Redesigning a minibinder for a bacterial cytoskeletal protein

The target was a bacterial polymer-forming cytoskeletal protein.

Target sequence: MLKLGADMTEWEKRTIDTEFTTIIGKGDRFYGDIRGKGNLKVEGVVIGDIDIKGIVFIDINAVVEGDIKAKDITIAGQVKGNVNIKRRAEVFGSARLYGEIYSKFLFIDEGVKGKFNVDAGKKQTHTFAERRRAYIPDKNKR

Starting minibinder: SLLARMEETLEASAGMSKEKQKSVLLELVIMAMQVLSNMDDAEPKSEEERREIEEKARQYEELMARIREMFRKLL

Backbone model:
Amino acid sequence: MLKLGADMTEWEKRTIDTEFTTIIGKGDRFYGDIRGKGNLKVEGVVIGDIDIKGIVFIDINAVVEGDIKAKDITIAGQVKGNVNIKRRAEVFGSARLYGEIYSKFLFIDEGVKGKFNVDAGKKQTHTFAERRRAYIPDKNKR
Amino acid sequence: SLLARMEETLEASAGMSKEKQKSVLLELVIMAMQVLSNMDDAEPKSEEERREIEEKARQYEELMARIREMFRKLL
């Protein structure tokens, strides 16, 4: 775990919860469904459905086979199943997705592979990079 | 500030091995995601606090984009 010091604003202090309720460790294989209220980090393999009220982190070498429901998610590994997120999903270029992904705010980076469909609950600019490009280029391009 | 220290850590990671850099980037993602996720639930108590939260959200979103880009280049 990184040690960054404690120079945070008051609202940053109120919003950070770095504790995980559950970690599926590297090299572990879990068969069954996972339900909980806290945060989940998956570094190994999960065969089953995930229903977590907090944030789910799917690490770069992790594999999940089953459906995922969460408040927020980051995906750097492989997911085979449907991902239904209440708020924010961040999918990194290492990720491999097979199924459907839905969230209110969704970002999918370049390099994501697999066979997947995307659905978002609100009209949104899809990627942070695309929003920055659309916001900046008109002023810098002629 | 937390953002400034995360940016320093991000810059320092460029001197690490690829595997260590990826690990550091993903830990920074964990921290940034927690901040971004909870800002959506924030209820500012003044217009000043609202502006501060919105500006910080923008900054953390920019940091997340930088991390994603750097992470992709390590693949």
């Amino acid at each position: 775990m990184l040690k960054l010091g404690a120079d945070m604003t008051e609202w940053e202090k109120r919003t950070i919860d770095t504790e995980f309720t559950t970690i599926i460790g590297k090299g572990d294989r879990f068969y069954g469904d996972i339900r909980g209220k806290g945060n989940l980090k998956v570094e190994g393999v999960v065969i089953g459905d995930i229903d977590i009220k907090g944030i789910v982190f799917i690490d770069i070498n992790a594999v999940v086979e089953g459906d995922i429901k969460a408040k927020d998610i980051t995906i750097a590994g492989q997911v085979k199943g449907n991902v239904n997120i209440k708020r924010r999903a961040e999918v990194f270029g290492s990720a491999r997705l097979y199924g459907e992904i839905y969230s209110k705010f969704l970002f999918i980076d370049e390099g994501v592979k697999g066979k997947f469909n995307v659905d978002a609950g609100k009209k949104q600019t899809h990627t942070f990079a695309e929003r920055r490009r659309a916001y900046i280029p008109d002023k810098n391009k002629r | 500030s937390l953002l400034a220290r995360m940016e320093e850590t991000l810059e320092a990671s460029a001197g690490m091995s690829k595997e260590k850099q990826k690990s550091v980037l993903l830990e920074l993602v964990i921290m940034a995601m927690q901040v971004l996720s909870n800002m959506d639930d924030a209820e500012p108590k003044s217009e000043e606090e609202r502006r501060e939260i919105e500006e910080k959200a923008r900054q953390y979103e920019e940091l997340m984009a930088r991390i994603r880009e750097m992470f992709r280049k390590l693949l």

Every structure and every effect on binding described here was computed, not measured.

Round 1 applied Ser1His + Lys22Phe + Met39Asp + Phe71Leu to the starting design, which served as the first template. Binder Phe71, in helix 3, had rested against the target's Ile60, Phe92 and Ser94, and Met39 against its Trp11; the other two barely made contact. The set was predicted to be very harmful. Phe22 reached Ile60, but Leu71 kept only Phe92 and Asp39 left Trp11, suggesting that these hydrophobic surfaces were less well covered.

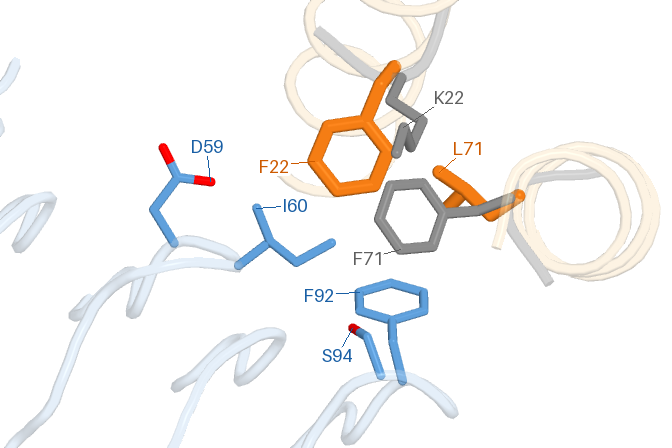
Phe71Leu and Lys22Phe near target Asp59, Ile60, Phe92 and Ser94, with old side chains gray, new ones orange and target residues blue. Throughout, dashed lines are the polar contacts of just the one model drawn; a bond that most other predictions lack is treated as absent in the text.

Round 2 tried Glu27Tyr + Gln34Leu + Glu52Phe + Met64Tyr. Gln34, in binder helix 2, had hydrogen-bonded to the backbone of target Thr18, while Glu27 and Glu52 touched target Leu2 and Trp11. The variant was a far poorer predicted binder, and its pose shifted. Tyr64 bonded to target Glu90, but a leucine side chain cannot form hydrogen bonds, so losing the Thr18 link may have contributed.

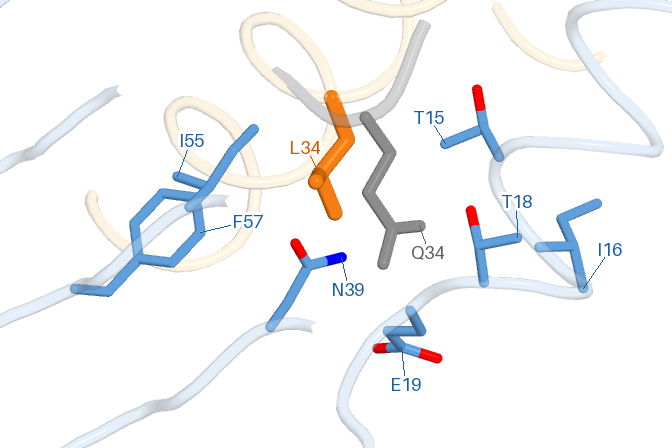
Gln34Leu beside target Thr18, Glu19 and Phe57.

Round 3 combined Leu2Asp + Glu49Asp + Met64Leu + Arg72Lys. Binder Leu2, in helix 1, had lain against the target's Leu4, Met8 and Ile16, and Arg72 had paired with its Asp109 and Glu110. Predicted binding was greatly impaired. The binder moved, with Asp2 retaining only Ile16 and Lys72 only Asp109. A carboxylate probably suited that greasy N-terminal patch poorly.

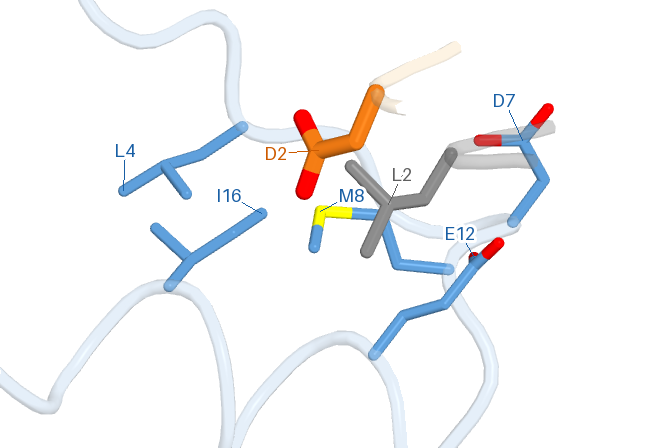
Leu2Asp among target Leu4, Met8 and Ile16.

Round 4 altered the end of helix 2 with Met39Gln + Asp40Ile + Asp41Ser. The aspartates had formed salt bridges with the target's Lys71, Arg87 and Arg88, and Met39 had touched its Trp11. This design underperformed in silico. Gln39 kept Trp11, Ile40 reached target Phe105 and Ser41 bonded to Arg87, but neutral residues apparently could not replace acids facing such a basic patch.

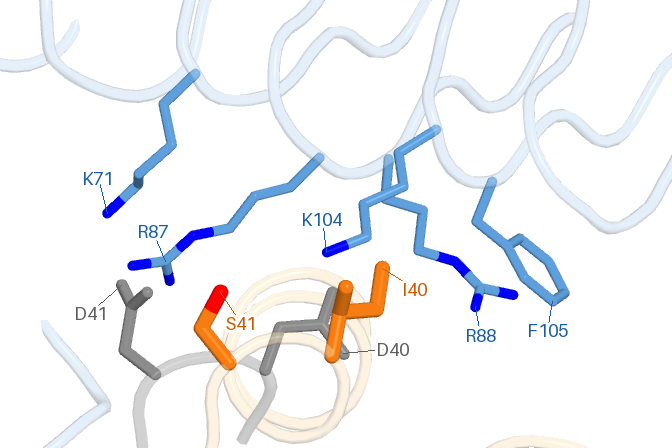
Asp40Ile and Asp41Ser near target Lys71, Arg87, Arg88 and Phe105.

In round 5 came Glu27Arg + Asp41Asn + Leu75Met. These binder positions had contacted, in turn, the target's Leu2, its Lys71 and Arg87, and its Gly93 and Ser94. The prediction was for much weaker binding. In a shifted pose, Arg27 found no partner, and Asn41 and Met75 only grazed the target. Asparagine has aspartate's shape without its charge, again hinting that position 41 needed an acid.

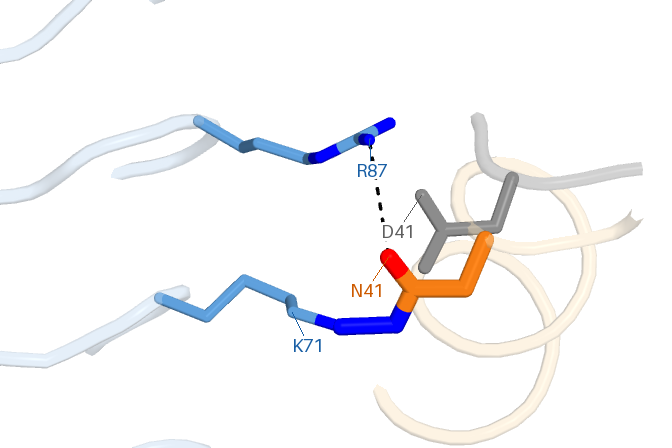
Asp41Asn next to target Lys71 and Arg87.

Round 6 brought Lys22Tyr + Leu28Lys + Glu61Ile + Glu62Asp. Leu28 had packed against target Leu2 and Glu61 had paired with target Arg88; the others contributed little. Together they were predicted to be very harmful. Tyr22 bonded to target Asp59, but the pose moved and Lys28 and Ile61 lost touch. Giving up both hydrophobic packing and charge pairing plausibly outweighed that gain.

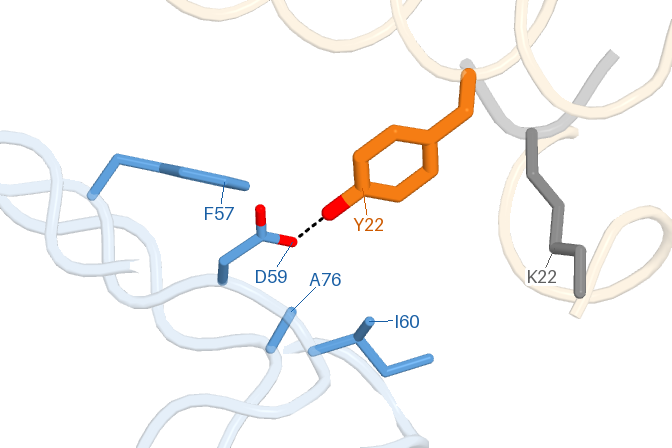
Lys22Tyr near target Asp59 and Ile60.

Round 7 introduced Val29Ala + Ser37Leu + Arg58Tyr. Val29 had touched the target's Thr74 and Phe92, Ser37 had hydrogen-bonded to its Asp72, and Arg58 had no partner. The result was a poorer predicted binder. Leu37 wedged among target Ile55, Asp72, Arg87 and Arg88 as the pose shifted, and binder Met33 left Ile55 and Thr74. Leucine may have been too bulky for this polar spot.

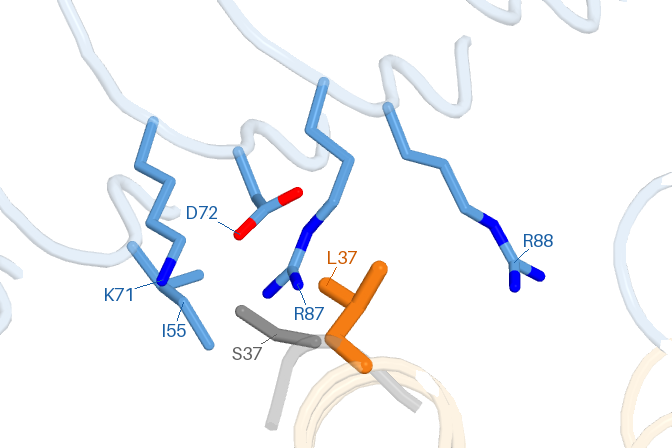
Ser37Leu among target Ile55, Asp72, Arg87 and Arg88.

Round 8 tested Leu28Tyr + Asp40Ile + Tyr60Phe + Glu61Leu. Asp40 and Glu61 had paired with target Arg88, Tyr60 had bonded to target Glu12, and Leu28 had touched target Leu2. The variant underperformed badly in silico. Tyr28 kept its partner and Ile40 found target Phe105, but the polar links vanished. Stripping the acids from around Arg88 was a likely cost.

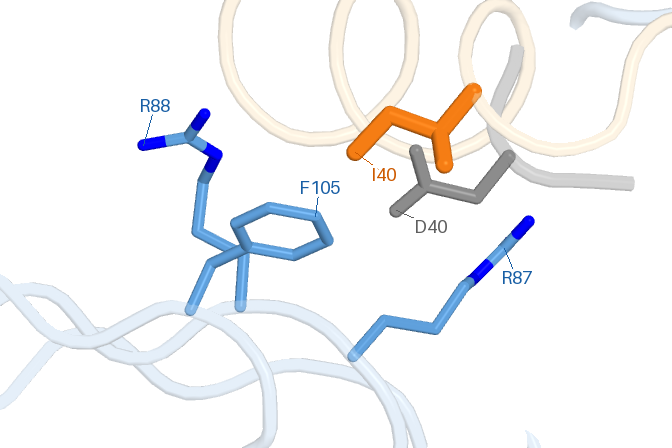
Asp40Ile near target Arg87, Arg88 and Phe105.

Round 9 made Ile30Val + Met33Ile + Val35Asn + Ile53Lys. In mid-helix 2, Ile30 had packed on the target's Phe20 and Phe57, Met33 had stretched across its Ile55, Phe57, Thr74, Arg88 and Glu90, and Val35 had touched its Ile16. Ile53 barely reached Trp11. The combination was predicted to improve binding and became the template.

Val30 added target Thr74, Ile33 sat on Asp72, Arg88 and Glu90, and binder Leu26 gained Phe57 and Phe92. Asn35 and Lys53 had no stable partners, and Asp40 lost its salt bridge. Shorter side chains may have let the helix settle against the target's strands, though no substitution was tested alone.

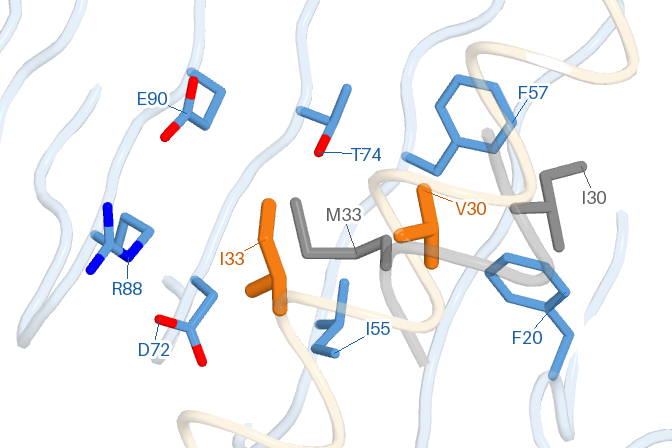
Met33Ile and Ile30Val facing target Phe20, Phe57, Asp72, Thr74, Arg88 and Glu90.

Round 10 put Leu2Ile + Arg5Glu + Lys22Tyr + Arg68Lys on the new template. Arg68, in helix 3, had paired with the target's Glu90 and lain against its Phe92 and Phe107. Arg5 had touched its Leu4, and Lys22 its Ile60. A large loss of binding was predicted. Lys68 kept Glu90 but left Phe107 and approached target Arg132, and binder Phe71 slipped off Ile60 and Ser94. Arginine's flat tip perhaps suited the aromatic surroundings better.

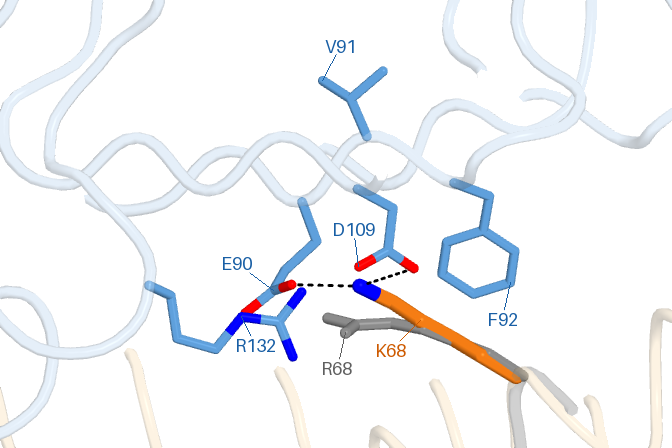
Arg68Lys near target Glu90, Phe92 and Arg132, with the old binder laid onto the new pose.

Round 11 was Leu26Val + Gln34Lys + Phe71Val. Leu26 had covered the target's Phe57, Ile60, Ala76 and Phe92, Phe71 its Ile60, Phe92 and Ser94, and Gln34 its Ile55. This proved a much poorer predicted binder. Lys34 added target Asp17 and Thr18, but Val26 kept only Phe57 and Val71 only Phe92. The valines were probably too short to fill this hydrophobic patch.

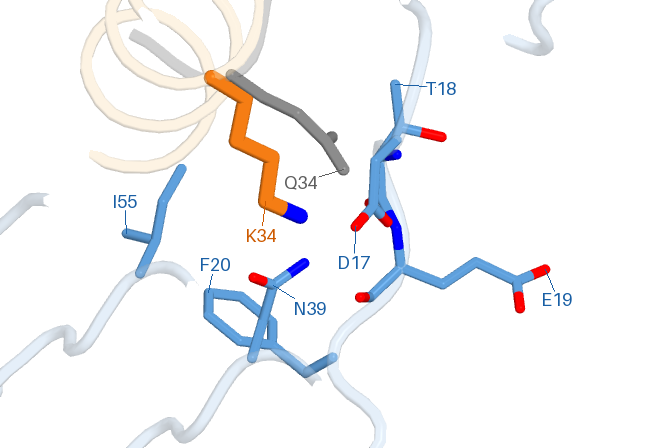
Gln34Lys near target Asp17, Thr18 and Ile55, with the old binder overlaid on the new pose.

Round 12 involved Met31Gln + Met39Ile + Asp41Glu. Met31 had touched target Leu4, Asp41 had paired with target Lys71, and Met39 now lacked a steady partner. The set was predicted to be harmless but no help, so the template stayed. Glu41 preserved the salt bridge, while Gln31 and Ile39 made no lasting contact. The pose shifted and binder Ser37 released target Asp72, apparently at little net cost.

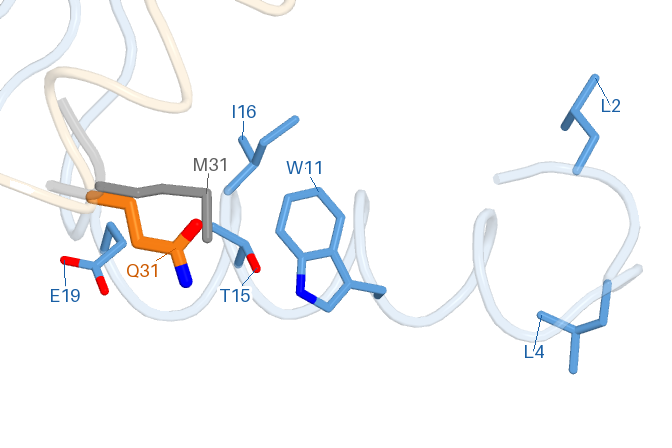
Met31Gln near target Leu2, Leu4 and Ile16.

Round 13 tried Thr9Ser + Glu27Leu + Arg68Tyr. Glu27 and Arg68 had formed salt bridges with target Lys41 and Glu90 respectively, while Thr9 only brushed the target. The changes were predicted to impair binding. Tyr68 bonded to Glu90 and kept the aromatic neighbors, but the pose moved and binder Leu26 and Phe71 left target Ile60. A neutral hydrogen bond may have been an inadequate substitute for charge pairing.

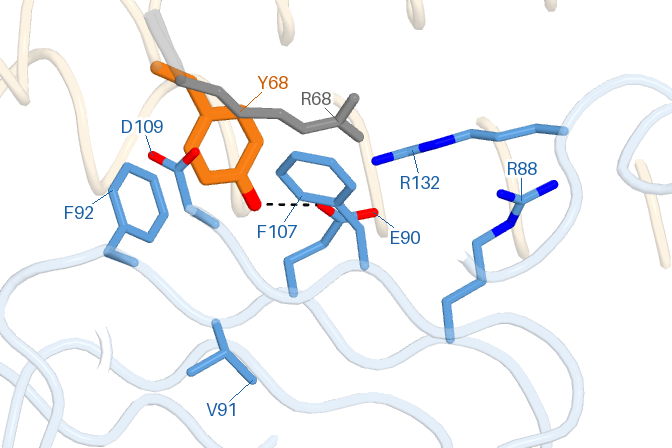
Arg68Tyr among target Glu90, Phe92, Phe107 and Asp109.

Round 14 combined Val29Gly + Met39Ile + Asp41Glu. Val29 had packed on target Phe92, Met39 had been unpartnered, and Asp41 had paired with target Lys71. The design outperformed the template in silico and replaced it.

Gly29 barely met Phe92, Ile39 packed on target Trp11, and Glu41 bridged to Arg87 as well as Lys71. Binder Gln34 bonded to the backbone and side chain of target Thr18. The substitutions at 39 and 41 had brought no gain alongside Met31Gln in round 12, so shrinking residue 29, keeping Met31, or both probably mattered.

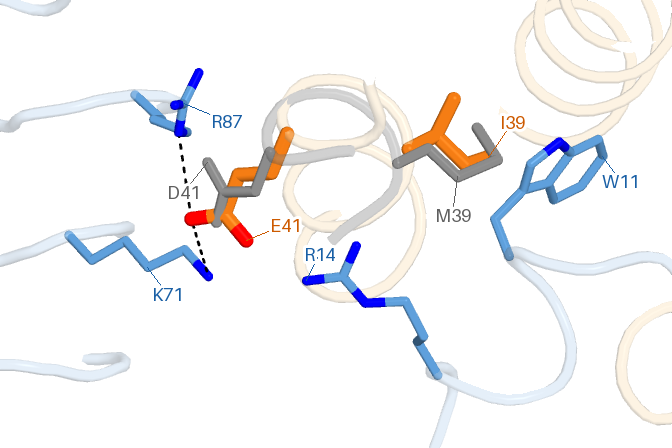
Asp41Glu and Met39Ile near target Trp11, Lys71 and Arg87, with the old binder laid onto the new pose.

Round 15 added Leu36Glu + Glu49His + Ile67Trp. Leu36 had leaned on target Arg88 and Ile67 on target Phe92, with Glu49 at the fringe. These were predicted to be very harmful, and the binder took a different pose. Glu36 paired with target Arg87 and Trp67 still touched Phe92, so the contacts did not explain the loss.

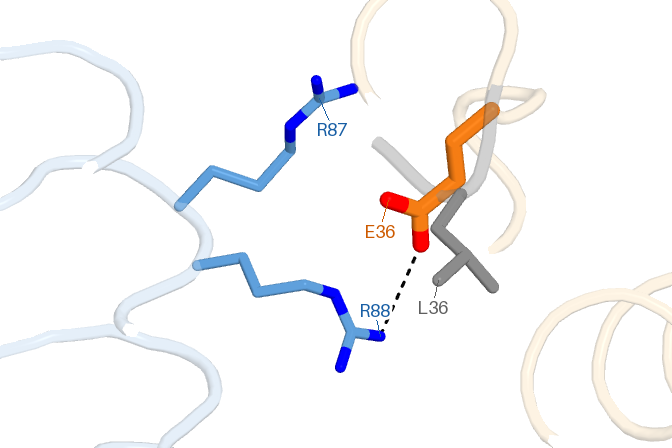
Leu36Glu beside target Arg87 and Arg88, with the old binder overlaid on the new pose.

Round 16 tested Val30Ser + Ile33Trp + Glu52Tyr. Val30 had sat on the target's Thr18, Phe57 and Thr74, Ile33 on its Asp72 and Glu90, and Glu52 on its Trp11. The variant underperformed in silico. Trp33 reached target Phe105 and Phe107, but Ser30 hardly touched anything and Gln34 lost its bonds to Thr18. Moving bulk from position 30 to 33 may have caused the accompanying shift in pose.

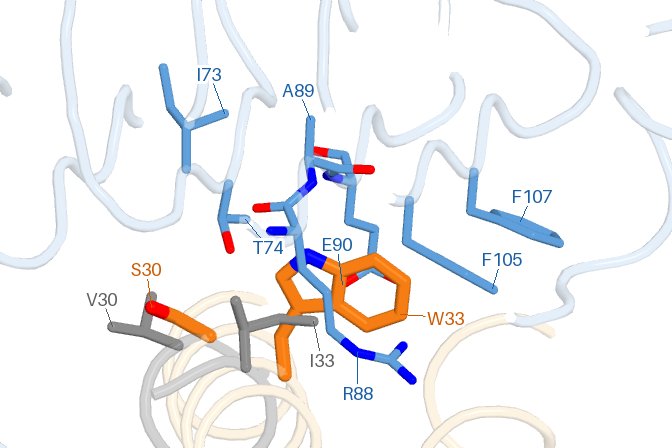
Ile33Trp and Val30Ser near target Thr74, Arg88, Glu90, Phe105 and Phe107.

Round 17 made Leu2Ala + Gln34Met + Asp40Glu. Gln34 had bonded to target Thr18, Asp40 had paired with target Arg88, and binder Leu2 was only loosely engaged. Predicted binding was impaired. Glu40 added a salt bridge to target Arg87, while Met34 kept the packing without the hydrogen bonds. Their loss seemed the likeliest cause.

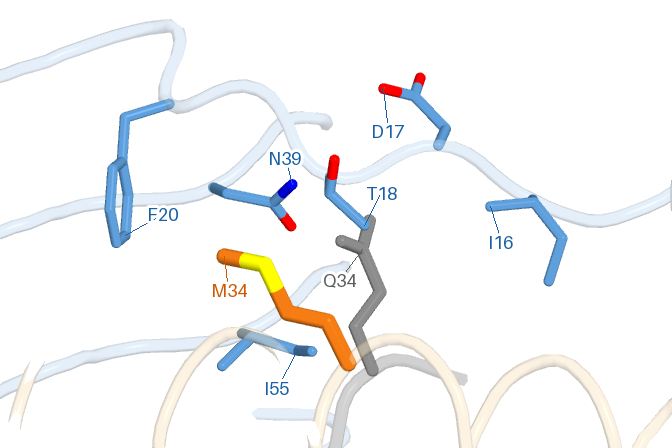
Gln34Met beside target Thr18 and Ile55.

Round 18 brought Leu26Pro + Ser37Gly + Ile39Tyr + Asp40Leu. The old residues had met the target's Phe57, Ala76 and Phe92, its Asp72, its Trp11 and its Arg88, respectively. The outcome was a far poorer predicted binder. Pro26 and Tyr39 kept their partners, but the Asp72 hydrogen bond and Arg88 salt bridge disappeared. Proline and glycine may also have destabilized helix 2.

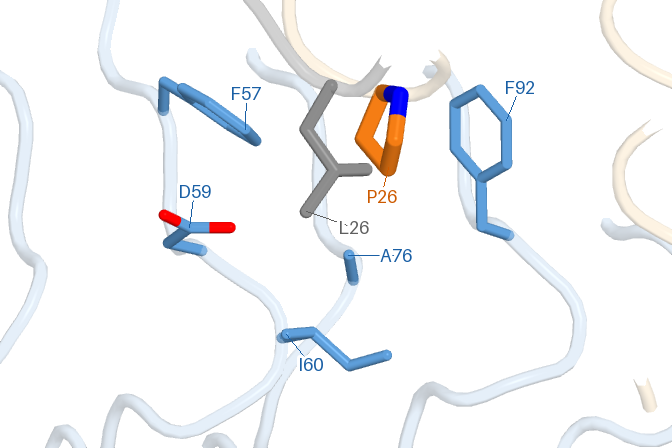
Leu26Pro against target Phe57, Ala76 and Phe92.

Round 19 applied Met64Ile + Arg68Lys + Leu75Phe. Met64 had packed on the target's Glu90 and Phe92, Arg68 had engaged its Glu90 and Phe107, and Leu75 had touched its Gly93 and Ser94. Binding was predicted to suffer greatly. Phe75 reached target Ile60, but in the shifted pose Ile64 lost contact and Lys68 again left Phe107. Helix 3 seemed to need the original side chains' reach.

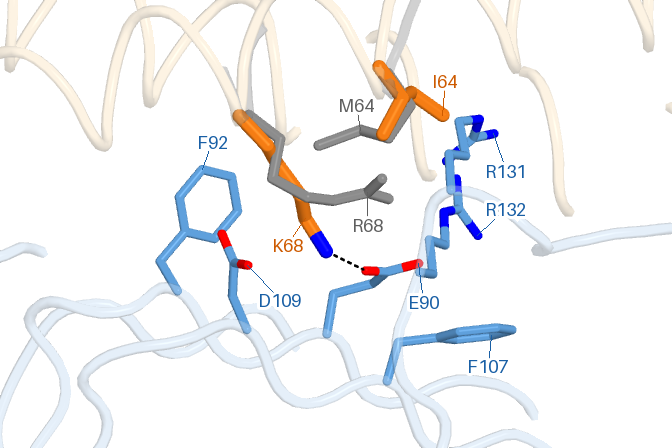
Arg68Lys and Met64Ile near target Glu90, Phe92, Phe107 and Asp109.

The best design was therefore that of round 14, carrying Val29Gly + Ile30Val + Met33Ile + Val35Asn + Met39Ile + Asp41Glu + Ile53Lys. It was a far better predicted binder than the start, with a confidently modelled interface.

Final minibinder: SLLARMEETLEASAGMSKEKQKSVLLELGVMAIQNLSNIDEAEPKSEEERREKEEKARQYEELMARIREMFRKLL

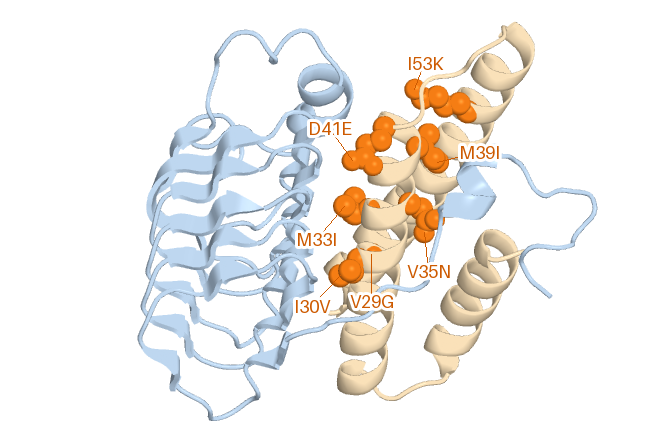
The final complex, with the target pale blue, the binder pale orange and side chains that differ from the start as orange spheres.

Since substitutions always came in groups, the lessons for individual positions are inferences. The predictions favored covering the target's hydrophobic surface around Phe57 and Phe92 with leucine at binder position 26, methionine at 64 and phenylalanine at 71. Along helix 2 they favored compact residues, namely glycine at 29, valine at 30 and isoleucine at 33, with another isoleucine at 39 against target Trp11.

The preferred polar partners were binder Gln34 for target Thr18 and Ser37 for target Asp72. Acids at binder positions 40, 41 and 61 matched the target's Lys71, Arg87 and Arg88, while arginines at 68 and 72 matched its Glu90 and Asp109. The predictions went against designs that neutralized those acids, replaced Gln34 or Arg68, shrank Leu26 or Phe71, or added bulk at 33 or 37, even when the new side chain made contacts of its own.